Antibody recognition of a Bacteroidaceae helix-turn-helix protein

The target was a helix-turn-helix (HTH) domain-containing protein from Bacteroidaceae, or possibly one domain of it. Its site combined helices, strands and loops, with aromatic side chains lying among charged ones. The binder was an antibody Fv.

Target sequence: MNTLVQLHRILELHQLIRSERTGHYTDLAAKLHVSVRTISNYFDELREMGAKIGFDELHTTYYYKNGFDMVYRFEIKVSSTEDNMLREEPTRISDG

Starting Fv: VH: QVQLQQPGAELVKPGASVKLSCKASGYTLTNYDIHWVKQRPGRGLEWIGRIIFENGETKYNEKFKSKATLTVDKPSSTAYMQLSSLTSEDSAVYYCARGRVFSDDPFPYWGQGTTVTVSS VL: QAVVTQESALTTSPGETVTLTCRSSTGAVAGGYSVNWVQEKPDHLFTGLIGGVDSRRPGVPARFSGSLIGNKAALTITGAQTEDEAIYFCALWFKSSWVFGGGTKLTVL

Predicted starting complex, target first:
Amino acid sequence: MNTLVQLHRILELHQLIRSERTGHYTDLAAKLHVSVRTISNYFDELREMGAKIGFDELHTTYYYKNGFDMVYRFEIKVSSTEDNMLREEPTRISDG
Amino acid sequence: QVQLQQPGAELVKPGASVKLSCKASGYTLTNYDIHWVKQRPGRGLEWIGRIIFENGETKYNEKFKSKATLTVDKPSSTAYMQLSSLTSEDSAVYYCARGRVFSDDPFPYWGQGTTVTVSS
Amino acid sequence: QAVVTQESALTTSPGETVTLTCRSSTGAVAGGYSVNWVQEKPDHLFTGLIGGVDSRRPGVPARFSGSLIGNKAALTITGAQTEDEAIYFCALWFKSSWVFGGGTKLTVL
Repeated sequence: MNTLVQLHRILELHQLIRSERTGHYTDLAAKLHVSVRTISNYFDELREMGAKIGFDELHTTYYYKNGFDMVYRFEIKVSSTEDNMLREEPTRISDG
Repeated sequence: QVQLQQPGAELVKPGASVKLSCKASGYTLTNYDIHWVKQRPGRGLEWIGRIIFENGETKYNEKFKSKATLTVDKPSSTAYMQLSSLTSEDSAVYYCARGRVFSDDPFPYWGQGTTVTVSS
Repeated sequence: QAVVTQESALTTSPGETVTLTCRSSTGAVAGGYSVNWVQEKPDHLFTGLIGGVDSRRPGVPARFSGSLIGNKAALTITGAQTEDEAIYFCALWFKSSWVFGGGTKLTVL
């Protein structure tokens, strides 16, 4: 499993826990199409990031006991490879 | 009420093995894991490991990896811990505790413990 | 190797507030630690009290509370009662295992 697929799966797990829509751990494995061992590893990773995870018996869901949230930005950019010698990049002025 | 049944005592000889049981009374362990804890007088408690009941996946305290083996029997709702190559250092009370799988709350409910005595 | 340290014994009186502490040899108990508190009463009767630092389990009396104080985890009993006489263990999660403290024997006189 490549790194981007694992990251997507961990983020999906995070969103299910944060929205309190997980079901049992076996439902999570089915939803994410991974083994229970993989789900176990994802929970361990979330805990290492500071998550405190409980289970709500009445609503059948995992939830964060603390205000854990994963906030990040991810951008993929592809720059043109046009002839940079003939087209010098403009000098940029800082927004200072 | 959650109840975990453990035998009261086991008397065993040095060098032998023993298999300790932890049986759920009147319910299944499908969504739970079983943790095992060792208690010696004056030595406090030591976490040995845990097993996920549904699939048998284990996690061990490194100190106990060569000493303890955790297994489950689903039809009987029973978890087992086998202790190998027993020495006097293994004489202790051994508890099982039930937790919700992957919860940060692993020790809400405990068995009453099995006293293991290793004597020649 | 992590060592978890607790007071060996504390004495209090009915109605008093008492605080038990739990300290890690590897640093502050803030941040990534998960903390559990368990009570041992006579004849090896163990009950979980607090999980996840401060989450009291159903059925545990409200006088028990968990917190972080400075670099330590703490269990506070507000208005101790004679039935609270017991041994109290904390457990800390390090990356791969739970580590218990040595336990605090609480006497209520």

All structures and outcomes were computed, and none was measured. Antibody residues are marked HC (heavy chain) or LC (light chain) and numbered sequentially along each chain; unmarked residues belong to the target.

In the starting design, the first running best, CDR-H3 placed HC Val101 against Tyr25 and HC Phe102 among Tyr25, Ile39, Ser40, Phe43 and Tyr62. HC Asp104 paired with Arg47 and hydrogen-bonded to the Ile53 backbone, while CDR-H2 met the helix spanning Val36 to Asp44.

When HC T30R/N31Q/K59G was introduced, the predicted verdict for binding was impairment. In CDR-H1, HC Arg30 gained a salt bridge to Asp27, and HC Gln31 kept a hydrogen bond to His24 while reaching Phe55 and Tyr62. Glycine at HC 59, however, gave up the salt bridge to Asp44, a loss that may have outweighed those gains.

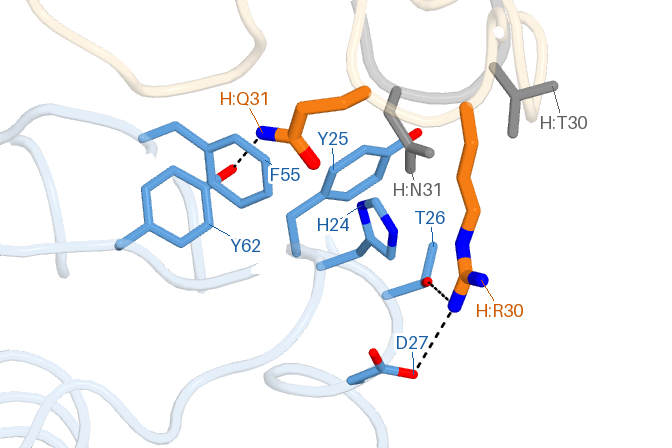
HC T30R/N31Q near His24, Tyr25, Asp27 and Tyr62, with old side chains gray, new ones orange and target residues blue. In every panel, a dashed line is a polar contact in that particular model; the description keeps to bonds found in a majority of the models.

Carrying HC R50W/F102Y/S103Y, the Fv was predicted to bind far more weakly than the running best. No reliable pose emerged. HC Arg50 had hydrogen-bonded to Ser40, and HC Ser103 had lain lightly against the Ile53 to Phe55 strand. Large rings there might have crowded the interface, but no single cause could be identified.

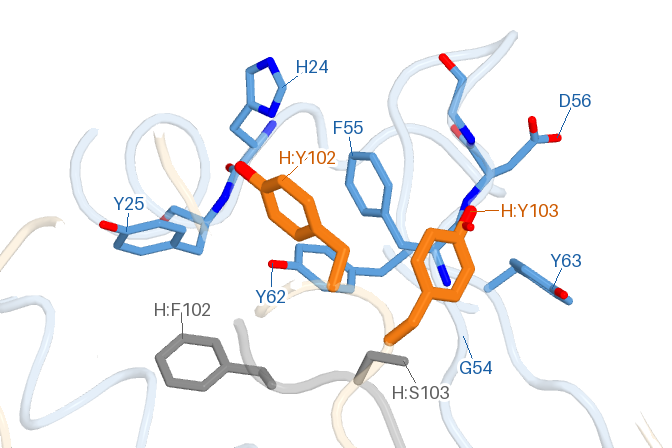
HC F102Y/S103Y laid onto the earlier pose, near Tyr25, Phe55 and Tyr62.

The variant with HC F102W and LC S55R compared unfavorably with the running best in predicted binding. The tryptophan hydrogen-bonded to Ser40 but lost the phenylalanine's packing on Ile39 and Tyr62, while LC Arg55 in CDR-L2 formed salt bridges to Glu20 and Asp56. The pose shifted, bringing HC Glu57 near the like-charged Asp44, which suggested that the new contacts came at the expense of overall fit.

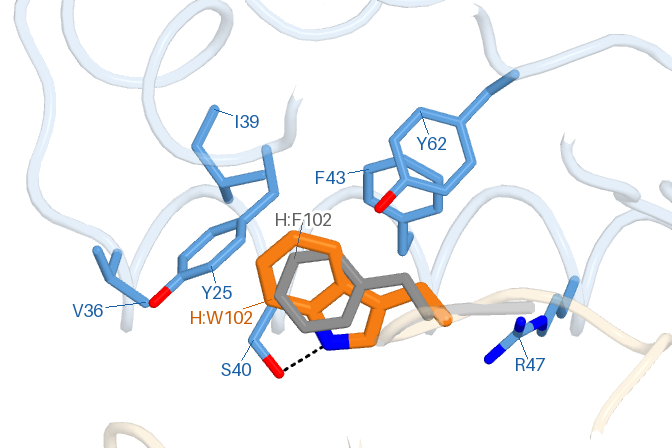
HC F102W among Tyr25, Ile39, Ser40, Phe43 and Tyr62.

HC R50T/D104K, placed in the running best, seemed highly unfavorable to modelled binding. The complex could not be placed with confidence. The mutations removed the arginine that bonded to Ser40 and put a positive charge where aspartate had paired with Arg47, beside Lys52, so repulsion was a plausible contributor.

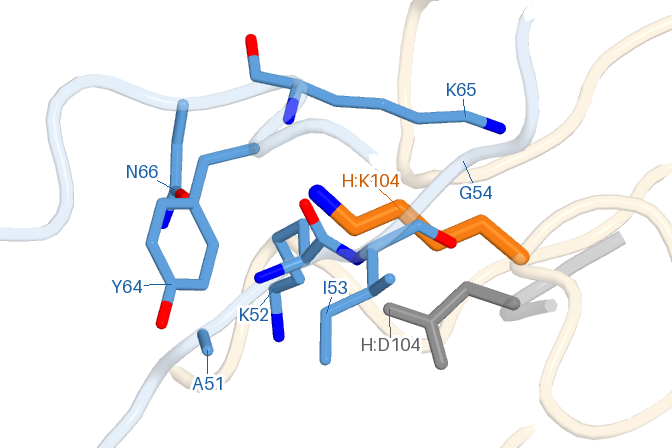
HC D104K laid onto the earlier pose, near Lys52, Ile53 and Lys65.

Per the model, HC V101I/D105L with LC S55L severely impaired recognition of the target. Again there was no dependable pose. HC Asp105 and LC Ser55 had only grazed Lys65, whose charged tip would gain little from leucines, and isoleucine may have been too large for the valine's place against Tyr25.

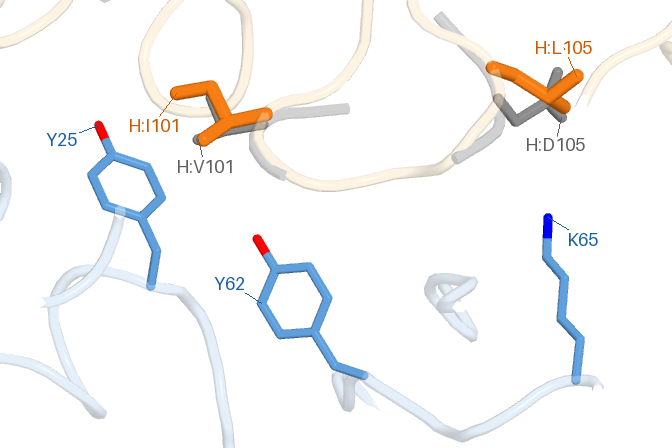
HC V101I/D105L near Tyr25, Tyr62 and Lys65.

With HC E54K/R100D/V101Y engineered into the Fv, the target was expected to find it a looser partner. HC Lys54 made no lasting contact. HC Asp100 bonded to Tyr62 but could not replace the arginine's salt bridge to the target's Glu57. HC Tyr101 still packed on Tyr25, yet the pose shifted and its backbone hydrogen bond to Tyr62 disappeared.

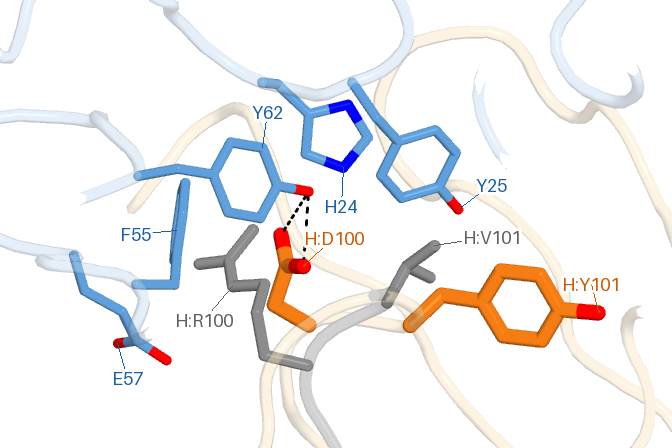
HC R100D/V101Y near Tyr25, Phe55, Glu57 and Tyr62.

When HC N31Y/N55A was introduced, the predicted verdict was a large improvement. HC Tyr31 traded the asparagine's hydrogen bond to His24 for packing on both His24 and Tyr25. In CDR-H2, HC Ala55 kept the contact with Val36 without holding a polar amide against it. Both changes plausibly suited these ring-bearing and nonpolar surfaces, though their contributions were not separated. This variant became the running best.

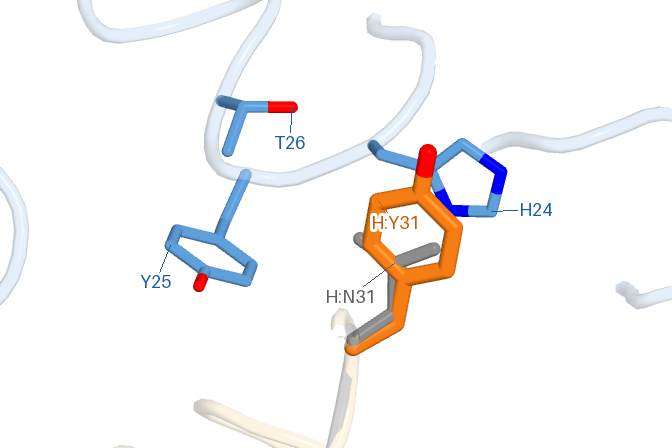
HC N31Y beside His24, Tyr25 and Thr26.

Carrying HC F102W and LC G32A/Y33W, the Fv was predicted to be a weaker binder than the running best. HC Trp102 kept the phenylalanine's partners and added Leu28 and Val36. In CDR-L1, LC Ala32 retained the backbone bond to Lys52, and LC Trp33 spread from Glu48 onto Asp44 and Arg47. Yet HC Arg50 and HC Lys59 lost their hydrogen bonds to Ser40, so the extra bulk may have displaced useful polar contacts.

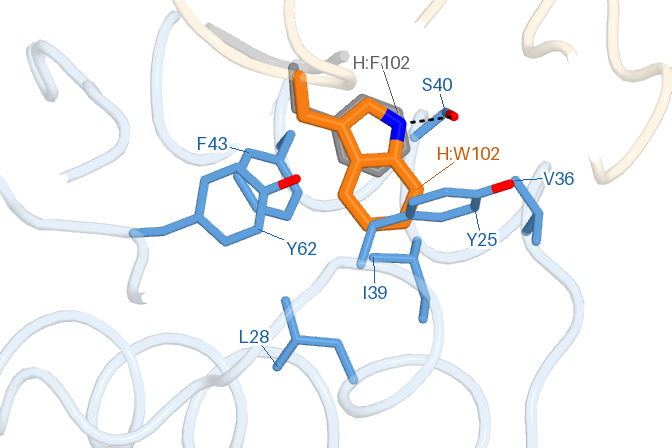
HC F102W among Tyr25, Leu28, Val36, Ile39, Ser40 and Phe43.

The HC Y31H/S103D variant was about equivalent to the running best in computed binding. HC His31 hydrogen-bonded to His24 but gave up Tyr25. HC Asp103, unlike the loosely engaged serine, packed on Gly54, bonded to the Phe55 backbone and paired with Lys65. Gains and losses may have cancelled, and neither mutation was kept.

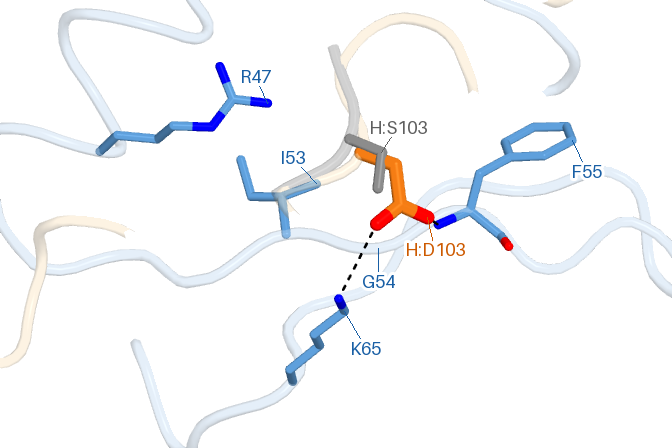
HC S103D near Gly54, Phe55 and Lys65.

HC V101S/D104V with LC W93K appeared strongly unfavorable to predicted binding. HC Ser101 preserved the valine's contacts. HC Val104 kept the backbone-to-backbone bond with Ile53 but had no polar side chain to bond to that backbone as aspartate had. In CDR-L3, LC Lys93 lost the tryptophan's packing on Asp44 and formed no salt bridge in return.

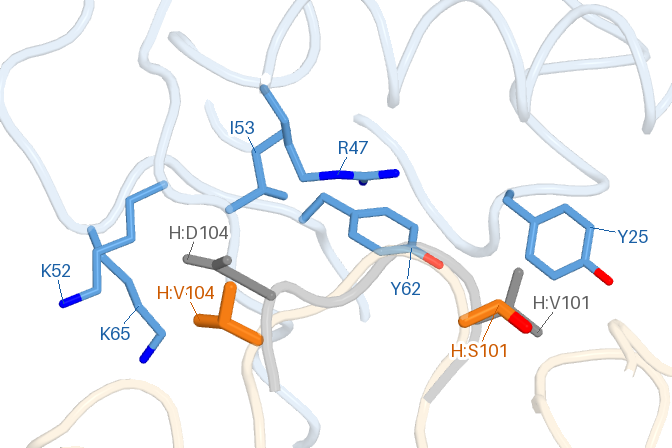
HC V101S/D104V near Tyr25, Lys52, Ile53, Tyr62 and Lys65.

According to the model, HC Y31L with LC S96M probably impaired recognition. HC Leu31 still packed on His24 and Tyr25, and LC Met96 engaged Asp44 and Glu48 where serine had hardly reached. The contacts did not explain the decline, although leucine lacked a flat ring and methionine was a questionable neighbor for carboxylates.

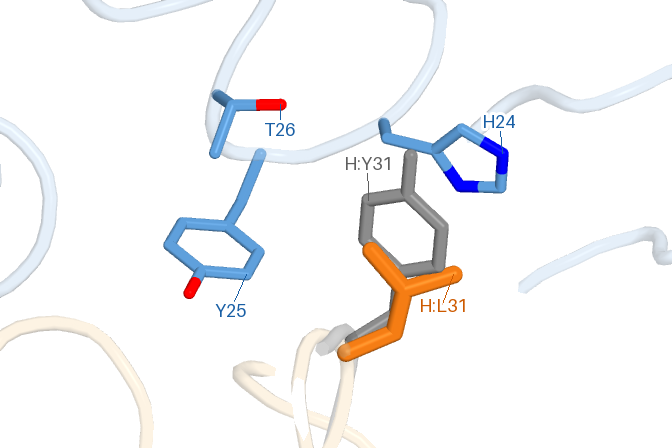
HC Y31L beside His24, Tyr25 and Thr26.

With LC G32K/Y33S built in, the target was expected to find the Fv an essentially unchanged partner. The backbone bond from LC Gly32 to Lys52 and the packing of LC Tyr33 on Glu48 both vanished, and the new residues merely brushed Lys52. This edge of the interface apparently contributed little. The pair was not retained.

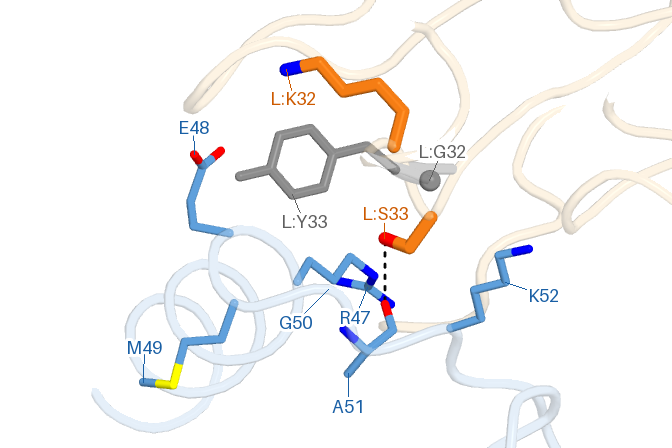
LC G32K/Y33S near Arg47, Glu48 and Lys52.

When HC D104Y and LC G32K/G52R were introduced, the predicted verdict was severe impairment. HC Tyr104 packed on and bonded to Arg47, but lost the aspartate's packing on Lys52 and its side-chain bond to the Ile53 backbone. LC Lys32 and LC Arg52 found no firm partners and added positive charge near a basic patch. Since LC G32K had just been tolerated, suspicion fell mainly on the other mutations.

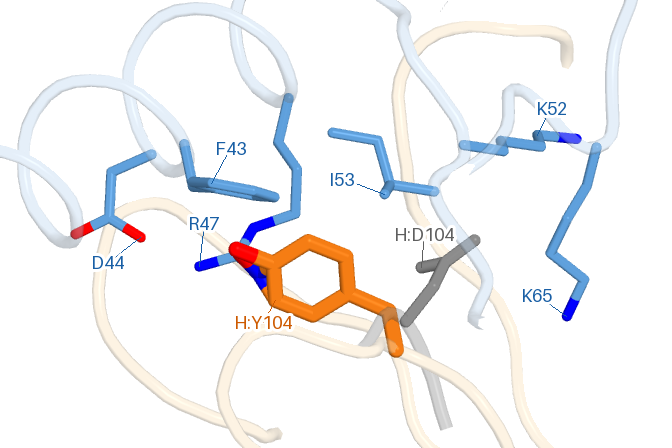
HC D104Y near Arg47, Lys52 and Ile53.

Carrying HC Y32F/F102Y and LC S34A, the Fv was predicted to bind much like the running best, which stayed in place. HC Phe32 and LC Ala34 gave up only marginal contacts. HC Tyr102 preserved the ring's packing and added hydrogen bonds to Ser40 and the Val36 backbone, while HC Arg50 and HC Lys59 lost theirs to Ser40. The hydroxyl seemed to exchange bonds without net benefit, and its tolerance here pointed to HC R50W or HC S103Y in the earlier loss of pose.

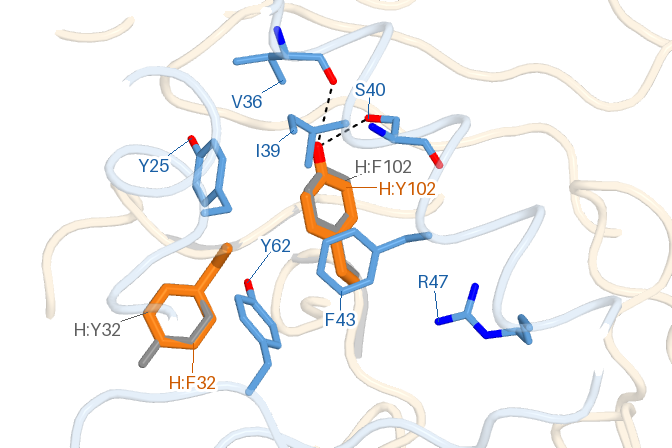
HC Y32F/F102Y near Tyr25, Val36, Ile39, Ser40 and Phe43.

The HC Y31H/E57M/V101L variant fell far below the running best in predicted binding. HC Met57 still packed on Val36 and Arg37 but forfeited the glutamate's salt bridge to Arg37. HC His31 lost Tyr25, HC Leu101 kept the valine's partners, and the CDR-H2 bonds to Ser40 disappeared. As histidine had been tolerated before, the lost charge pair or the larger leucine was the likelier cause.

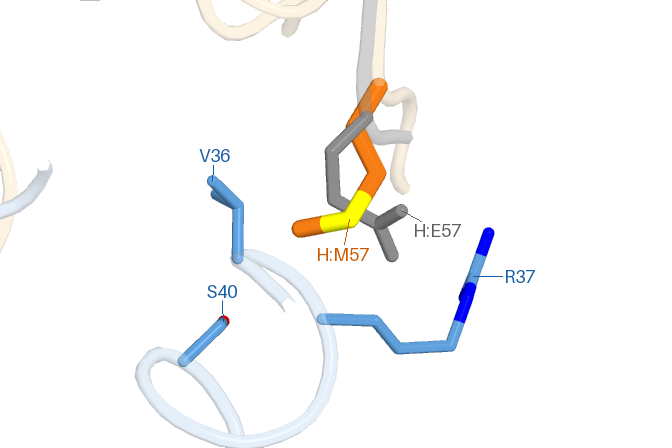
HC E57M near Val36, Arg37 and Ser40.

HC V101Y with LC K95N seemed highly unfavorable to computed binding. LC Lys95 had only skimmed Glu48, and the asparagine made no stable contact. HC Tyr101 kept the valine's contacts and added a bond to the Tyr25 backbone, but HC Tyr31 lost its packing on Tyr25 and HC Glu57 its packing on Val36. The larger ring may have pushed its neighbors off the target.

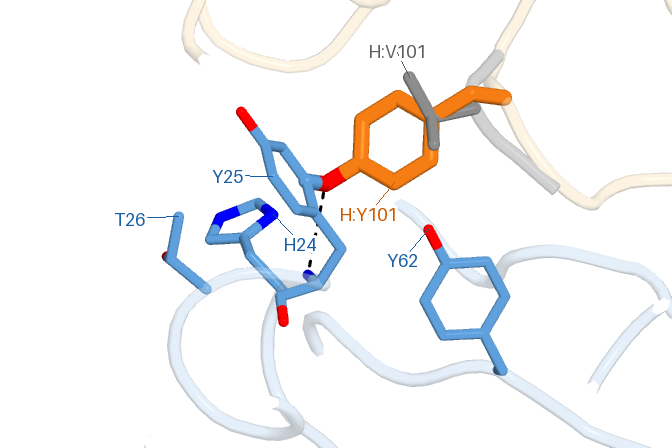
HC V101Y near His24, Tyr25, Thr26 and Tyr62.

Per the model, HC E57D/S103T with LC F94Y probably enhanced recognition. The shorter HC Asp57 left Val36 but kept the salt bridge to Arg37. HC Thr103 packed on Gly54 and Tyr62, its added methyl plausibly filling space that serine had left open. LC Tyr94, like the phenylalanine, made no steady contact, although nearby LC Ser96 gained a hydrogen bond to Asp44. The mutations shared the credit and were carried forward as the running best.

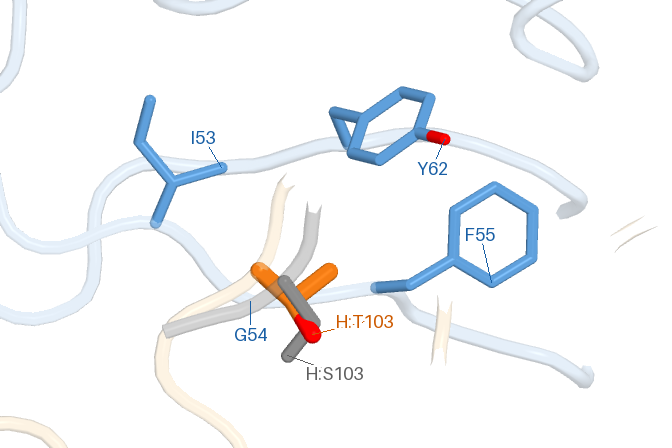
HC S103T near Ile53, Gly54, Phe55 and Tyr62.

With HC T30A/I52L/D104T engineered in, the target was expected to find the Fv neither a tighter nor a looser partner. HC Ala30 made its backbone bond to His24 instead of Tyr25, and HC Leu52 packed on Tyr25 as isoleucine had. HC Thr104 lost the salt bridge to Arg47 but preserved both backbone and side-chain bonding to Ile53. This suggested that a small polar side chain mattered more there than a negative charge. The mutations were not kept.

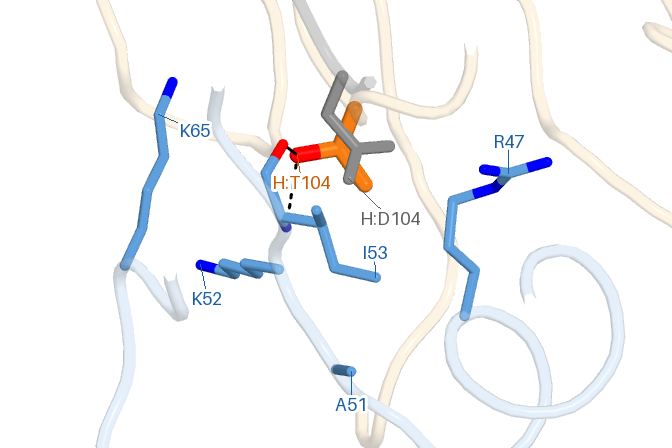
HC D104T near Arg47, Lys52, Ile53 and Lys65.

The best design overall carried HC N31Y/N55A/E57D/S103T and LC F94Y. It had a confidently modelled interface and was predicted to bind far better than the start.

Final Fv: VH: QVQLQQPGAELVKPGASVKLSCKASGYTLTYYDIHWVKQRPGRGLEWIGRIIFEAGDTKYNEKFKSKATLTVDKPSSTAYMQLSSLTSEDSAVYYCARGRVFTDDPFPYWGQGTTVTVSS VL: QAVVTQESALTTSPGETVTLTCRSSTGAVAGGYSVNWVQEKPDHLFTGLIGGVDSRRPGVPARFSGSLIGNKAALTITGAQTEDEAIYFCALWYKSSWVFGGGTKLTVL

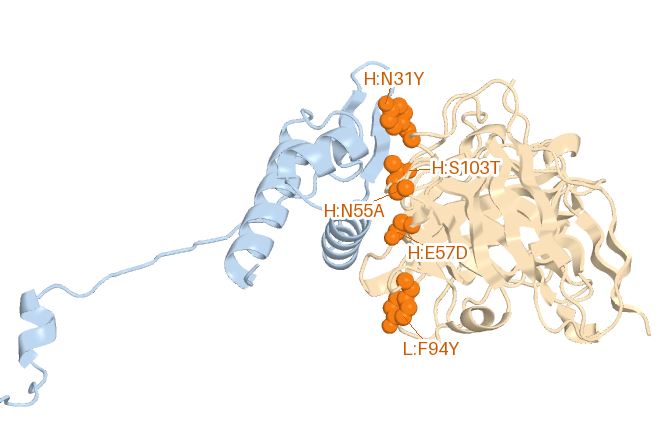
The final complex, with the target pale blue, the Fv pale orange and side chains that differ from the start as orange spheres.

The predictions favored an interface centered on a closely fitted CDR-H3. The surface formed by Tyr25, Ile39, Phe43 and Tyr62 took phenylalanine at HC 102 and tolerated tyrosine. Valine was preferred at HC 101, where every replacement accompanied a predicted decline, though none was tested alone. The strand was best served by threonine at HC 103 and by a small polar residue, aspartate or threonine, at HC 104 to bond to the Ile53 backbone.

Around this core, the predictions favored tyrosine at HC 31 against His24 and Tyr25, together with alanine at HC 55 against Val36. They also favored keeping an acid at HC 57 for Arg37, lysine at HC 59 for Asp44, and arginines at HC 50 for Ser40 and HC 100 for the target's Glu57. LC 32 and LC 33 appeared more forgiving. The changes to avoid, judging from combined mutations, were tryptophan at HC 102, large rings at HC 101 or HC 104, and added positive charge near Arg47 and Lys52. Extra contacts alone were a poor guide to predicted binding, particularly when they displaced existing ones.